User: How can a nanobody hold a surface where hydrophobic side chains sit among polar and charged ones? The site is on an exonuclease V subunit from Gammaproteobacteria, possibly a single domain of it.

The target sequence is MAQDLIPRLDIEAVGVGEAAEALTMTPHHFPRGASPGTFLHSLFEELDFTQPVNPQWVQEKLELSGFETRWEPMLTRWLDSVLHVALNETGVSLSMLTEREKQVEMEFYLPIVQPLTAGELDALIRRYDPLSAGCPALDFMQVRGMLKGFIDLVFRYEGRYYLLDYKSNWLGEDSAAYTQTAMAAAMQAHRYDLQYQLYTLALHRYLRHRMTNYDYERHFGGVIYLFLRGVDSERPQQGIFTTRPAAALINQLDDMFAGEMSEVAQ

The starting nanobody is QVQLVESGGGLVQAGGSLRLSCAASGSTSSILIMGWYRQAPGKQRDFLAVINIDRKTNYADSVKGRFTISRDNAKNTAYLQMNSLKVEDTAVYYCAALLSGSRNYSYWGQGTQVTVSS

Predicted starting complex, target first:
Amino acid sequence: MAQDLIPRLDIEAVGVGEAAEALTMTPHHFPRGASPGTFLHSLFEELDFTQPVNPQWVQEKLELSGFETRWEPMLTRWLDSVLHVALNETGVSLSMLTEREKQVEMEFYLPIVQPLTAGELDALIRRYDPLSAGCPALDFMQVRGMLKGFIDLVFRYEGRYYLLDYKSNWLGEDSAAYTQTAMAAAMQAHRYDLQYQLYTLALHRYLRHRMTNYDYERHFGGVIYLFLRGVDSERPQQGIFTTRPAAALINQLDDMFAGEMSEVAQ
Amino acid sequence: QVQLVESGGGLVQAGGSLRLSCAASGSTSSILIMGWYRQAPGKQRDFLAVINIDRKTNYADSVKGRFTISRDNAKNTAYLQMNSLKVEDTAVYYCAALLSGSRNYSYWGQGTQVTVSS
């Protein structure tokens, strides 16, 4: 099955034995690892973005997931801050998104009609995406079948659709560590470029099916990676990484997955 | 916004050298990644080299050892030193950049012609 092509989402190594500073309760010091990452994602899966964060609910989530309830005051304030940060130059924030305007955990399926090698895929994405050109090589042999997964959040704002992915990666002890350079390096090390490229293809196919006048340049707004621990409303470049794949790349990925990939350009 | 302008192209004999420059202008605070690509007539675009803001580099196998990418962060300029040029290096050379806070994941220049004669 082709499900393993998409890098695993948001799982950090377990931060066993890390000394939390008793005086510093921040998102950067919240436990690290697979379980804490899953926990942080679950909060955004369940929140009503348009309402104040309920401290009782945060406390219950901590208890059910096996975390100390002393984290609740920090998490409640931090969640509220993340919900209200401007995500990009349009000024959109999560708190502006009603149920009508979003899809949480959007499931997708991408058939891979003919066998696809890592070399073919990697060469294509490096050709169009400078972030990908600096990445370590993809290391799978060959895949065919059905690629499936979930996009953390898809939303519409002012006529354009956006992909958003929550990342719990720890890049440092405070939000100053969550620079564009540090986030780009994390994107490259984990091959999150492939993740957003495949998510974009999935959304591209979905919109093309649903809209008779669909146009990628008009209707796709881009990709937003939210490095949750580092989001800082006072520093809009910290913790938020945005990008937008070229239409030519998405069209060629579309052809490649449909089994029509050719050396001759269309 | 941001414009990328390539320069330094031209005609050179096989075995020779050229240095390309790509200057980025416009109101931006930083460029995370700069890169060079090329496209010969009737061919797909080829990746050549990229350089991150911290100067870490990556090269296509076809040009390793012959081409060197560098950048001047103060000037928002990337350079491609091309040595031991071959006829098959003849192409239009394009600069690309990934910008901090950009609406697009990359920006591309209009290209500069390099012609290698035998």

Expert: It has to cover the nonpolar patches while giving buried polar groups partners to replace water. Every structure and outcome here is a model's prediction, with no laboratory measurement behind it. Numbering runs sequentially along each chain, without an antibody scheme.

At the start, the binder's Ile33, Leu98 and Ser106 meet the target's helical Pro130 and Leu131, while framework residues reach the nearby Arg126, Arg127 and Ala133. Each design is compared with the reference, the best one so far.

User: What does Ser102Trp do in the binder's CDR3?

Expert: It ranks far better and becomes the reference. Serine only grazes the target's Thr242. Tryptophan rests against the target loop from Ala86 to Glu89 and against Pro236, and its backbone hydrogen-bonds to Thr242. The broad ring probably covers loop surface that serine cannot reach.

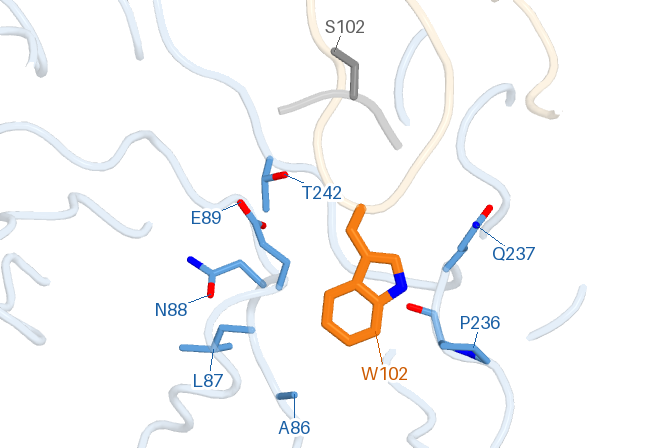
Ser102Trp by the target's Ala86 to Glu89, Pro236 and Thr242, with the old binder overlaid on the new pose, the old side chain gray, the new orange and target residues blue. These views use one predicted model apiece and draw its polar contacts as dashes; the discussion ignores those that don't recur across predictions.

User: What about Ser100Gln, in the same loop?

Expert: This design comes out behind in the prediction, so serine stays. Serine lightly brushes the target's Gln180 and Gln237, whereas glutamine leans on Gln180 alone. The longer polar side chain gains no hydrogen bond to the target, which may leave the cost of confining it unpaid.

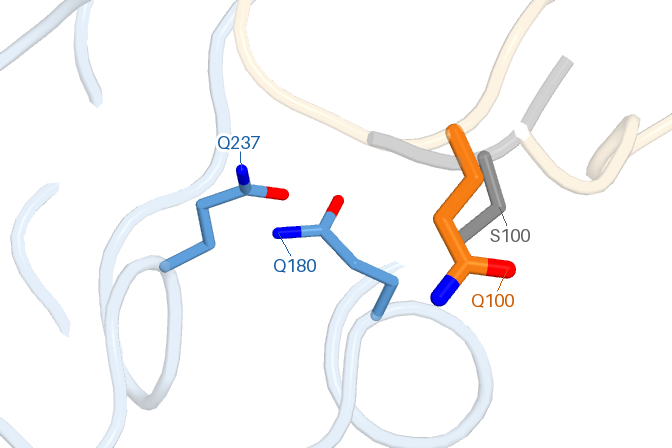
Ser100Gln with the target's Gln180 and Gln237.

User: How does Asp54Val in CDR2 fare?

Expert: It ranks about the same and is not kept. Aspartate skims the target's Thr181, and valine has no lasting contact. A hydrophobic group seems to find nothing to cover at this edge.

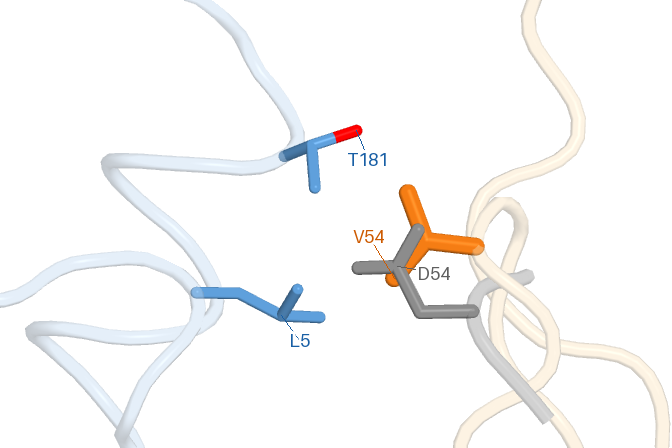
Asp54Val with the target's Leu5 and Thr181.

User: And Gly101Glu, back in CDR3?

Expert: That gives a poorer predicted binder, and glycine remains. Glycine lies just within reach of the target's Gln180 and Gln237, while glutamate keeps only the faint Gln237 contact. The loop may need glycine's flexibility, or the charge may lack a partner, but the contacts do not settle which.

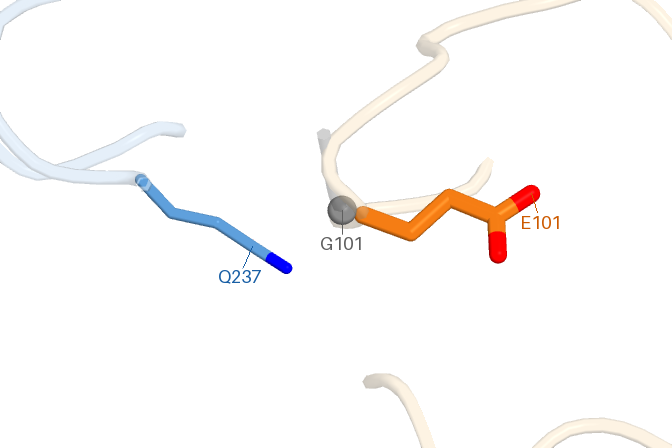
Gly101Glu with the target's Gln237.

User: What happens with Ser106Thr, near the end of CDR3?

Expert: The mutation is predicted to stabilize the complex and joins Trp102 in the reference. Both side chains sit against the target's Pro130, and elsewhere Trp102 loses contact with the target's Leu87. With no new partner to explain the gain, one possibility is that threonine's extra methyl fits the proline ring more snugly.

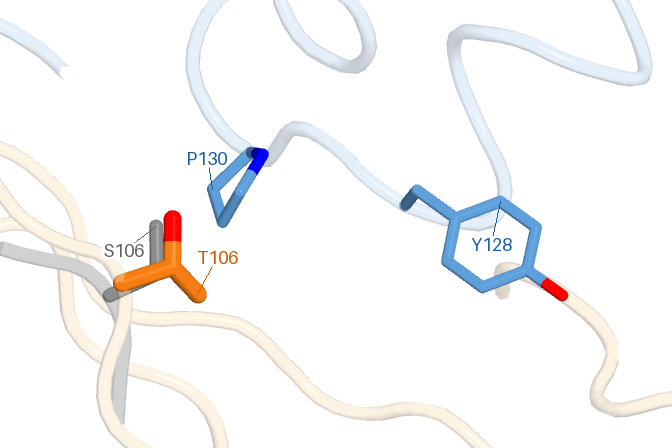
Ser106Thr with the target's Tyr128 and Pro130.

User: Does Arg55Gly in CDR2 change anything?

Expert: The ranking is essentially unchanged, so arginine stays. Neither residue holds a contact with the target. The binder's Asn52 gains a hydrogen bond to the target's Gln188, but with no net predicted benefit.

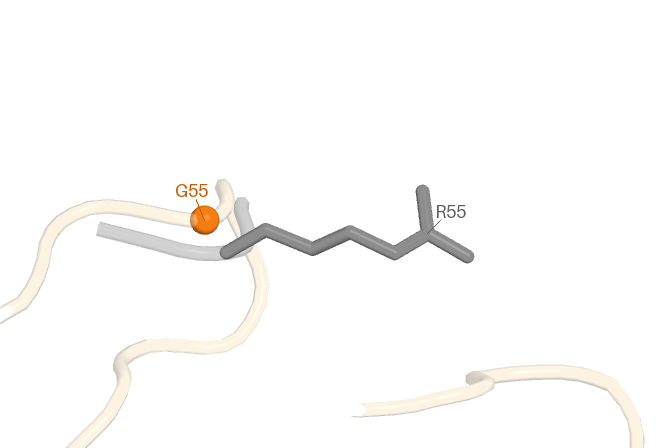
Arg55Gly, with no target residue near enough to draw.

User: How about Arg103Ile in CDR3?

Expert: It comes out ahead in the prediction and is carried forward. Arg103 forms a salt bridge with the target's Glu89 in the starting design, but has no persistent partner in the reference it is now compared with. Isoleucine lies along the target's Thr242, Thr243 and Arg244, at the end of a strand.

In exchange, the binder's Asn104 loses its packing against Thr242, and its Tyr105 loses packing against Arg244. A compact hydrophobic group probably gains more from the carbon atoms of these polar residues than an unpaired charge does.

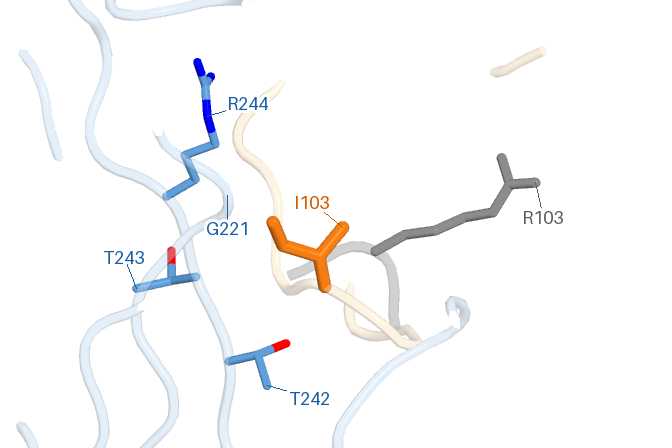
Arg103Ile with the target's Gly221, Thr242, Thr243 and Arg244.

User: What does Leu32Met do in CDR1?

Expert: It comes out level with the reference, which keeps leucine. Both residues rest against the target's helical Gln180, so either of these similarly sized nonpolar side chains seems adequate.

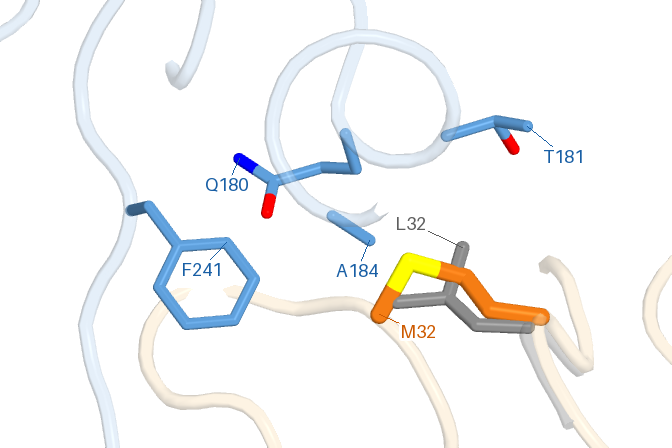
Leu32Met with the target's Gln180, Thr181, Ala184 and Phe241.

User: What about Asn104Asp in CDR3?

Expert: It ranks far worse and is dropped. Asparagine's side chain hydrogen-bonds to the target's Gln180 and to the backbone of Thr242, and lies against Phe241. Its own backbone bonds to Thr243 and to the Thr242 backbone. Aspartate retains only the Phe241 contact and the backbone pairing with Thr242.

The shape is nearly identical, but aspartate's side chain cannot donate a hydrogen bond. Losing that donor while placing a charge in the interface is the likely cost.

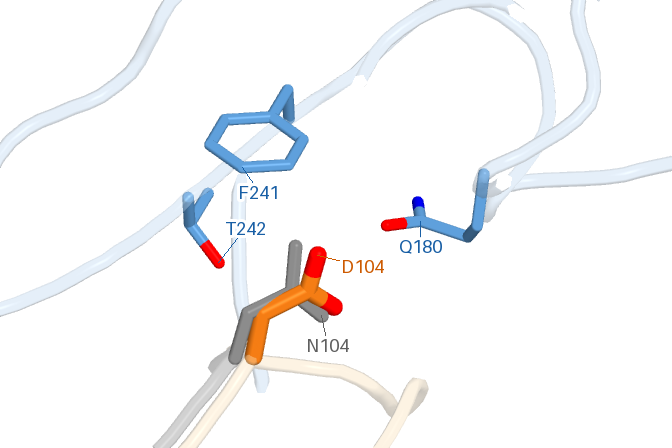
Asn104Asp with the target's Gln180, Phe241 and Thr242.

User: And Asn104Gln at the same position?

Expert: This is a much poorer predicted binder too, so asparagine stays. Glutamine preserves the contacts with the target's Gln180, Phe241 and Thr243, and the binder's Leu32 newly meets the target's Thr181. However, the hydrogen bonds to Thr242 disappear.

Both replacements lose the side-chain bond to the Thr242 backbone, which suggests that this site needs an amide with exactly asparagine's reach.

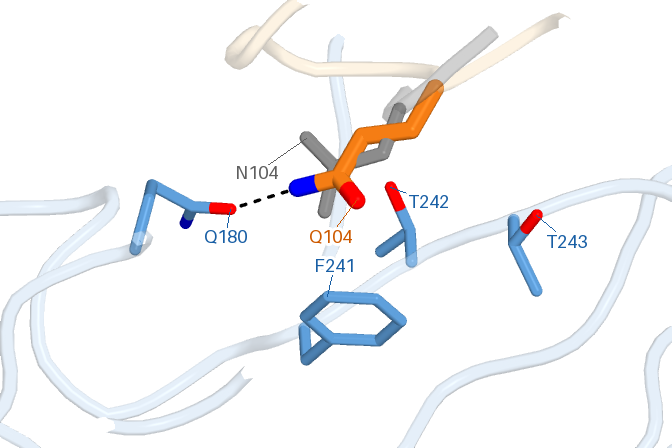
Asn104Gln with the target's Gln180, Phe241, Thr242 and Thr243.

User: How does Ile103Leu compare?

Expert: The prediction hardly separates them, and isoleucine is retained. Leucine still covers the target's Thr242 and Thr243, though it gives up Arg244. Nonpolar contact with the threonines appears to matter more than where the side chain branches.

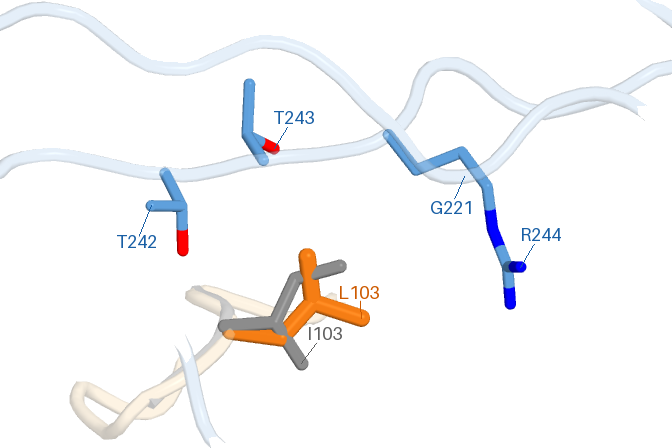
Ile103Leu with the target's Gly221, Thr242, Thr243 and Arg244.

User: What is the effect of Ile33Arg in CDR1?

Expert: It is predicted to destabilize the complex strongly and is set aside. Isoleucine sits against the target's Pro130 and Leu131. Arginine keeps those contacts and adds a hydrogen bond to the target's Gln188. That bond probably cannot repay the cost of stripping water from a charged group beside a hydrophobic patch.

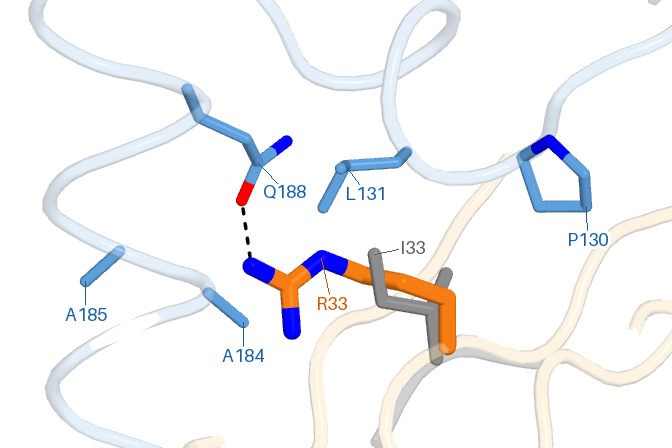
Ile33Arg with the target's Pro130, Leu131, Ala184, Ala185 and Gln188.

User: What about Leu98Tyr in CDR3?

Expert: It ranks on a par with the reference, so leucine remains. Leucine touches the target's Leu131. Tyrosine does too, while also reaching the target's Phe241 and hydrogen-bonding to Thr243. The ring evidently fits, but the contacts do not explain why its extra interactions bring no predicted gain.

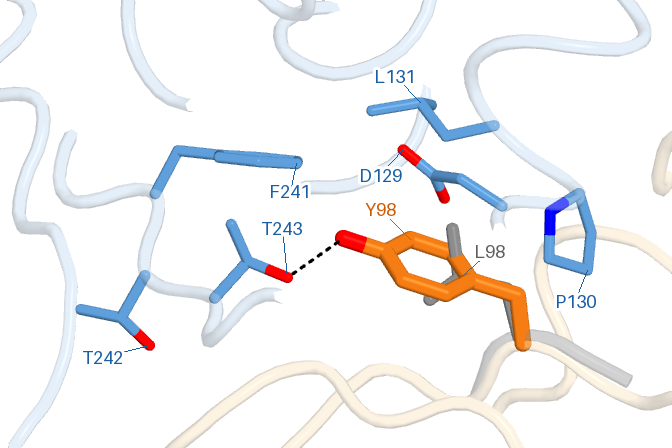
Leu98Tyr with the target's Leu131, Phe241 and Thr243 among its neighbors.

User: How does Asp54Ser in CDR2 turn out?

Expert: It makes no real difference to the ranking, and aspartate stays. Serine, like valine, loses the glancing contact with the target's Thr181. Charged, nonpolar and small polar residues all fare alike, so this position probably contributes little.

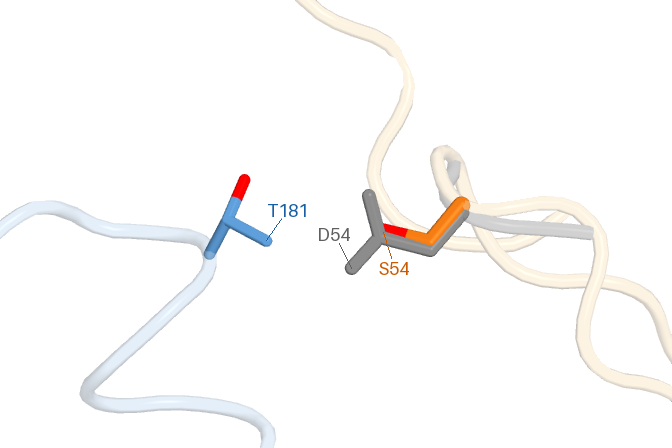
Asp54Ser with the target's Thr181.

User: And Ala96Leu, at the base of CDR3?

Expert: The design falls far behind in the prediction, so alanine is kept. Alanine only just reaches the target's Pro130, and leucine presses against it. The contacts alone do not account for the loss. The extra bulk may crowd the proline or disturb the binder's own packing beneath the loop.

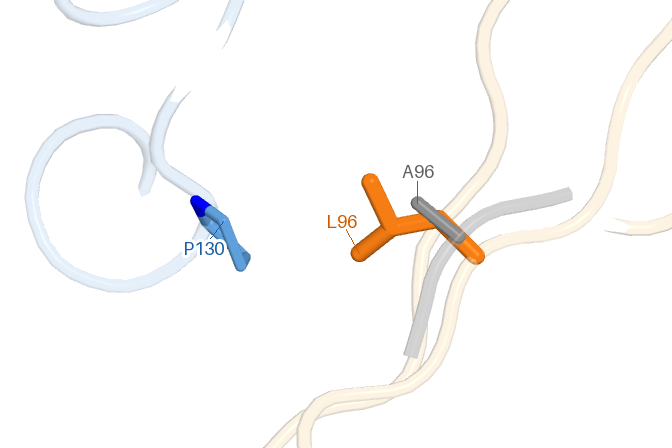
Ala96Leu with the target's Pro130.

User: Which design is best overall?

Expert: The one combining Ser102Trp, Ser106Thr and Arg103Ile, all in CDR3. It ranks far better than the start, and its interface is predicted with confidence.

Its sequence is QVQLVESGGGLVQAGGSLRLSCAASGSTSSILIMGWYRQAPGKQRDFLAVINIDRKTNYADSVKGRFTISRDNAKNTAYLQMNSLKVEDTAVYYCAALLSGWINYTYWGQGTQVTVSS

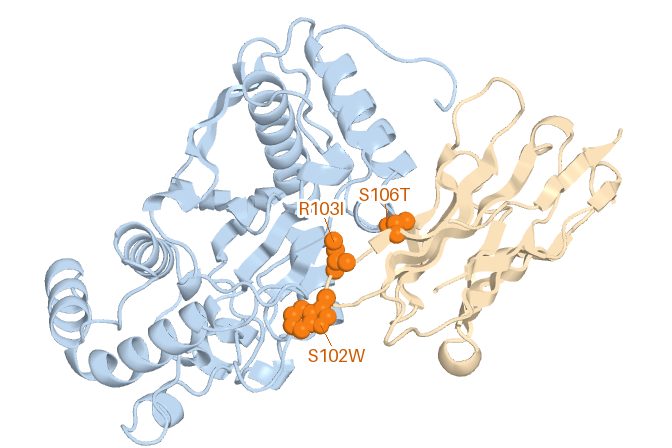
The whole final complex, with the target pale blue, the binder pale orange and the side chains that differ from the start as orange spheres.

User: What does this target want from a binder?

Expert: The predictions favor a CDR3 fitted closely to the target's Phe241 to Arg244 stretch and the neighboring loops. That means tryptophan at binder position 102 to cover the loops, isoleucine or leucine at 103 against the threonines, and asparagine at 104 to bond with Gln180 and the Thr242 backbone.

Around the target's Pro130 and Leu131, they favor isoleucine at binder position 33, threonine at 106, and leucine or tyrosine at 98. The binder's Tyr37, Gln44, Phe47, Val50 and Asn58 complete the interface around the target's Arg126, Arg127 and Ala133, though their importance is untested. Binder positions 32, 54 and 55 tolerate the mutations tried.

The predictions argue against charge at binder positions 33, 101 and 104, a longer amide at 104, and larger replacements for Ala96 or Ser100. An added contact is no guarantee of better predicted binding, because the side chain's size and polarity must also suit its surroundings.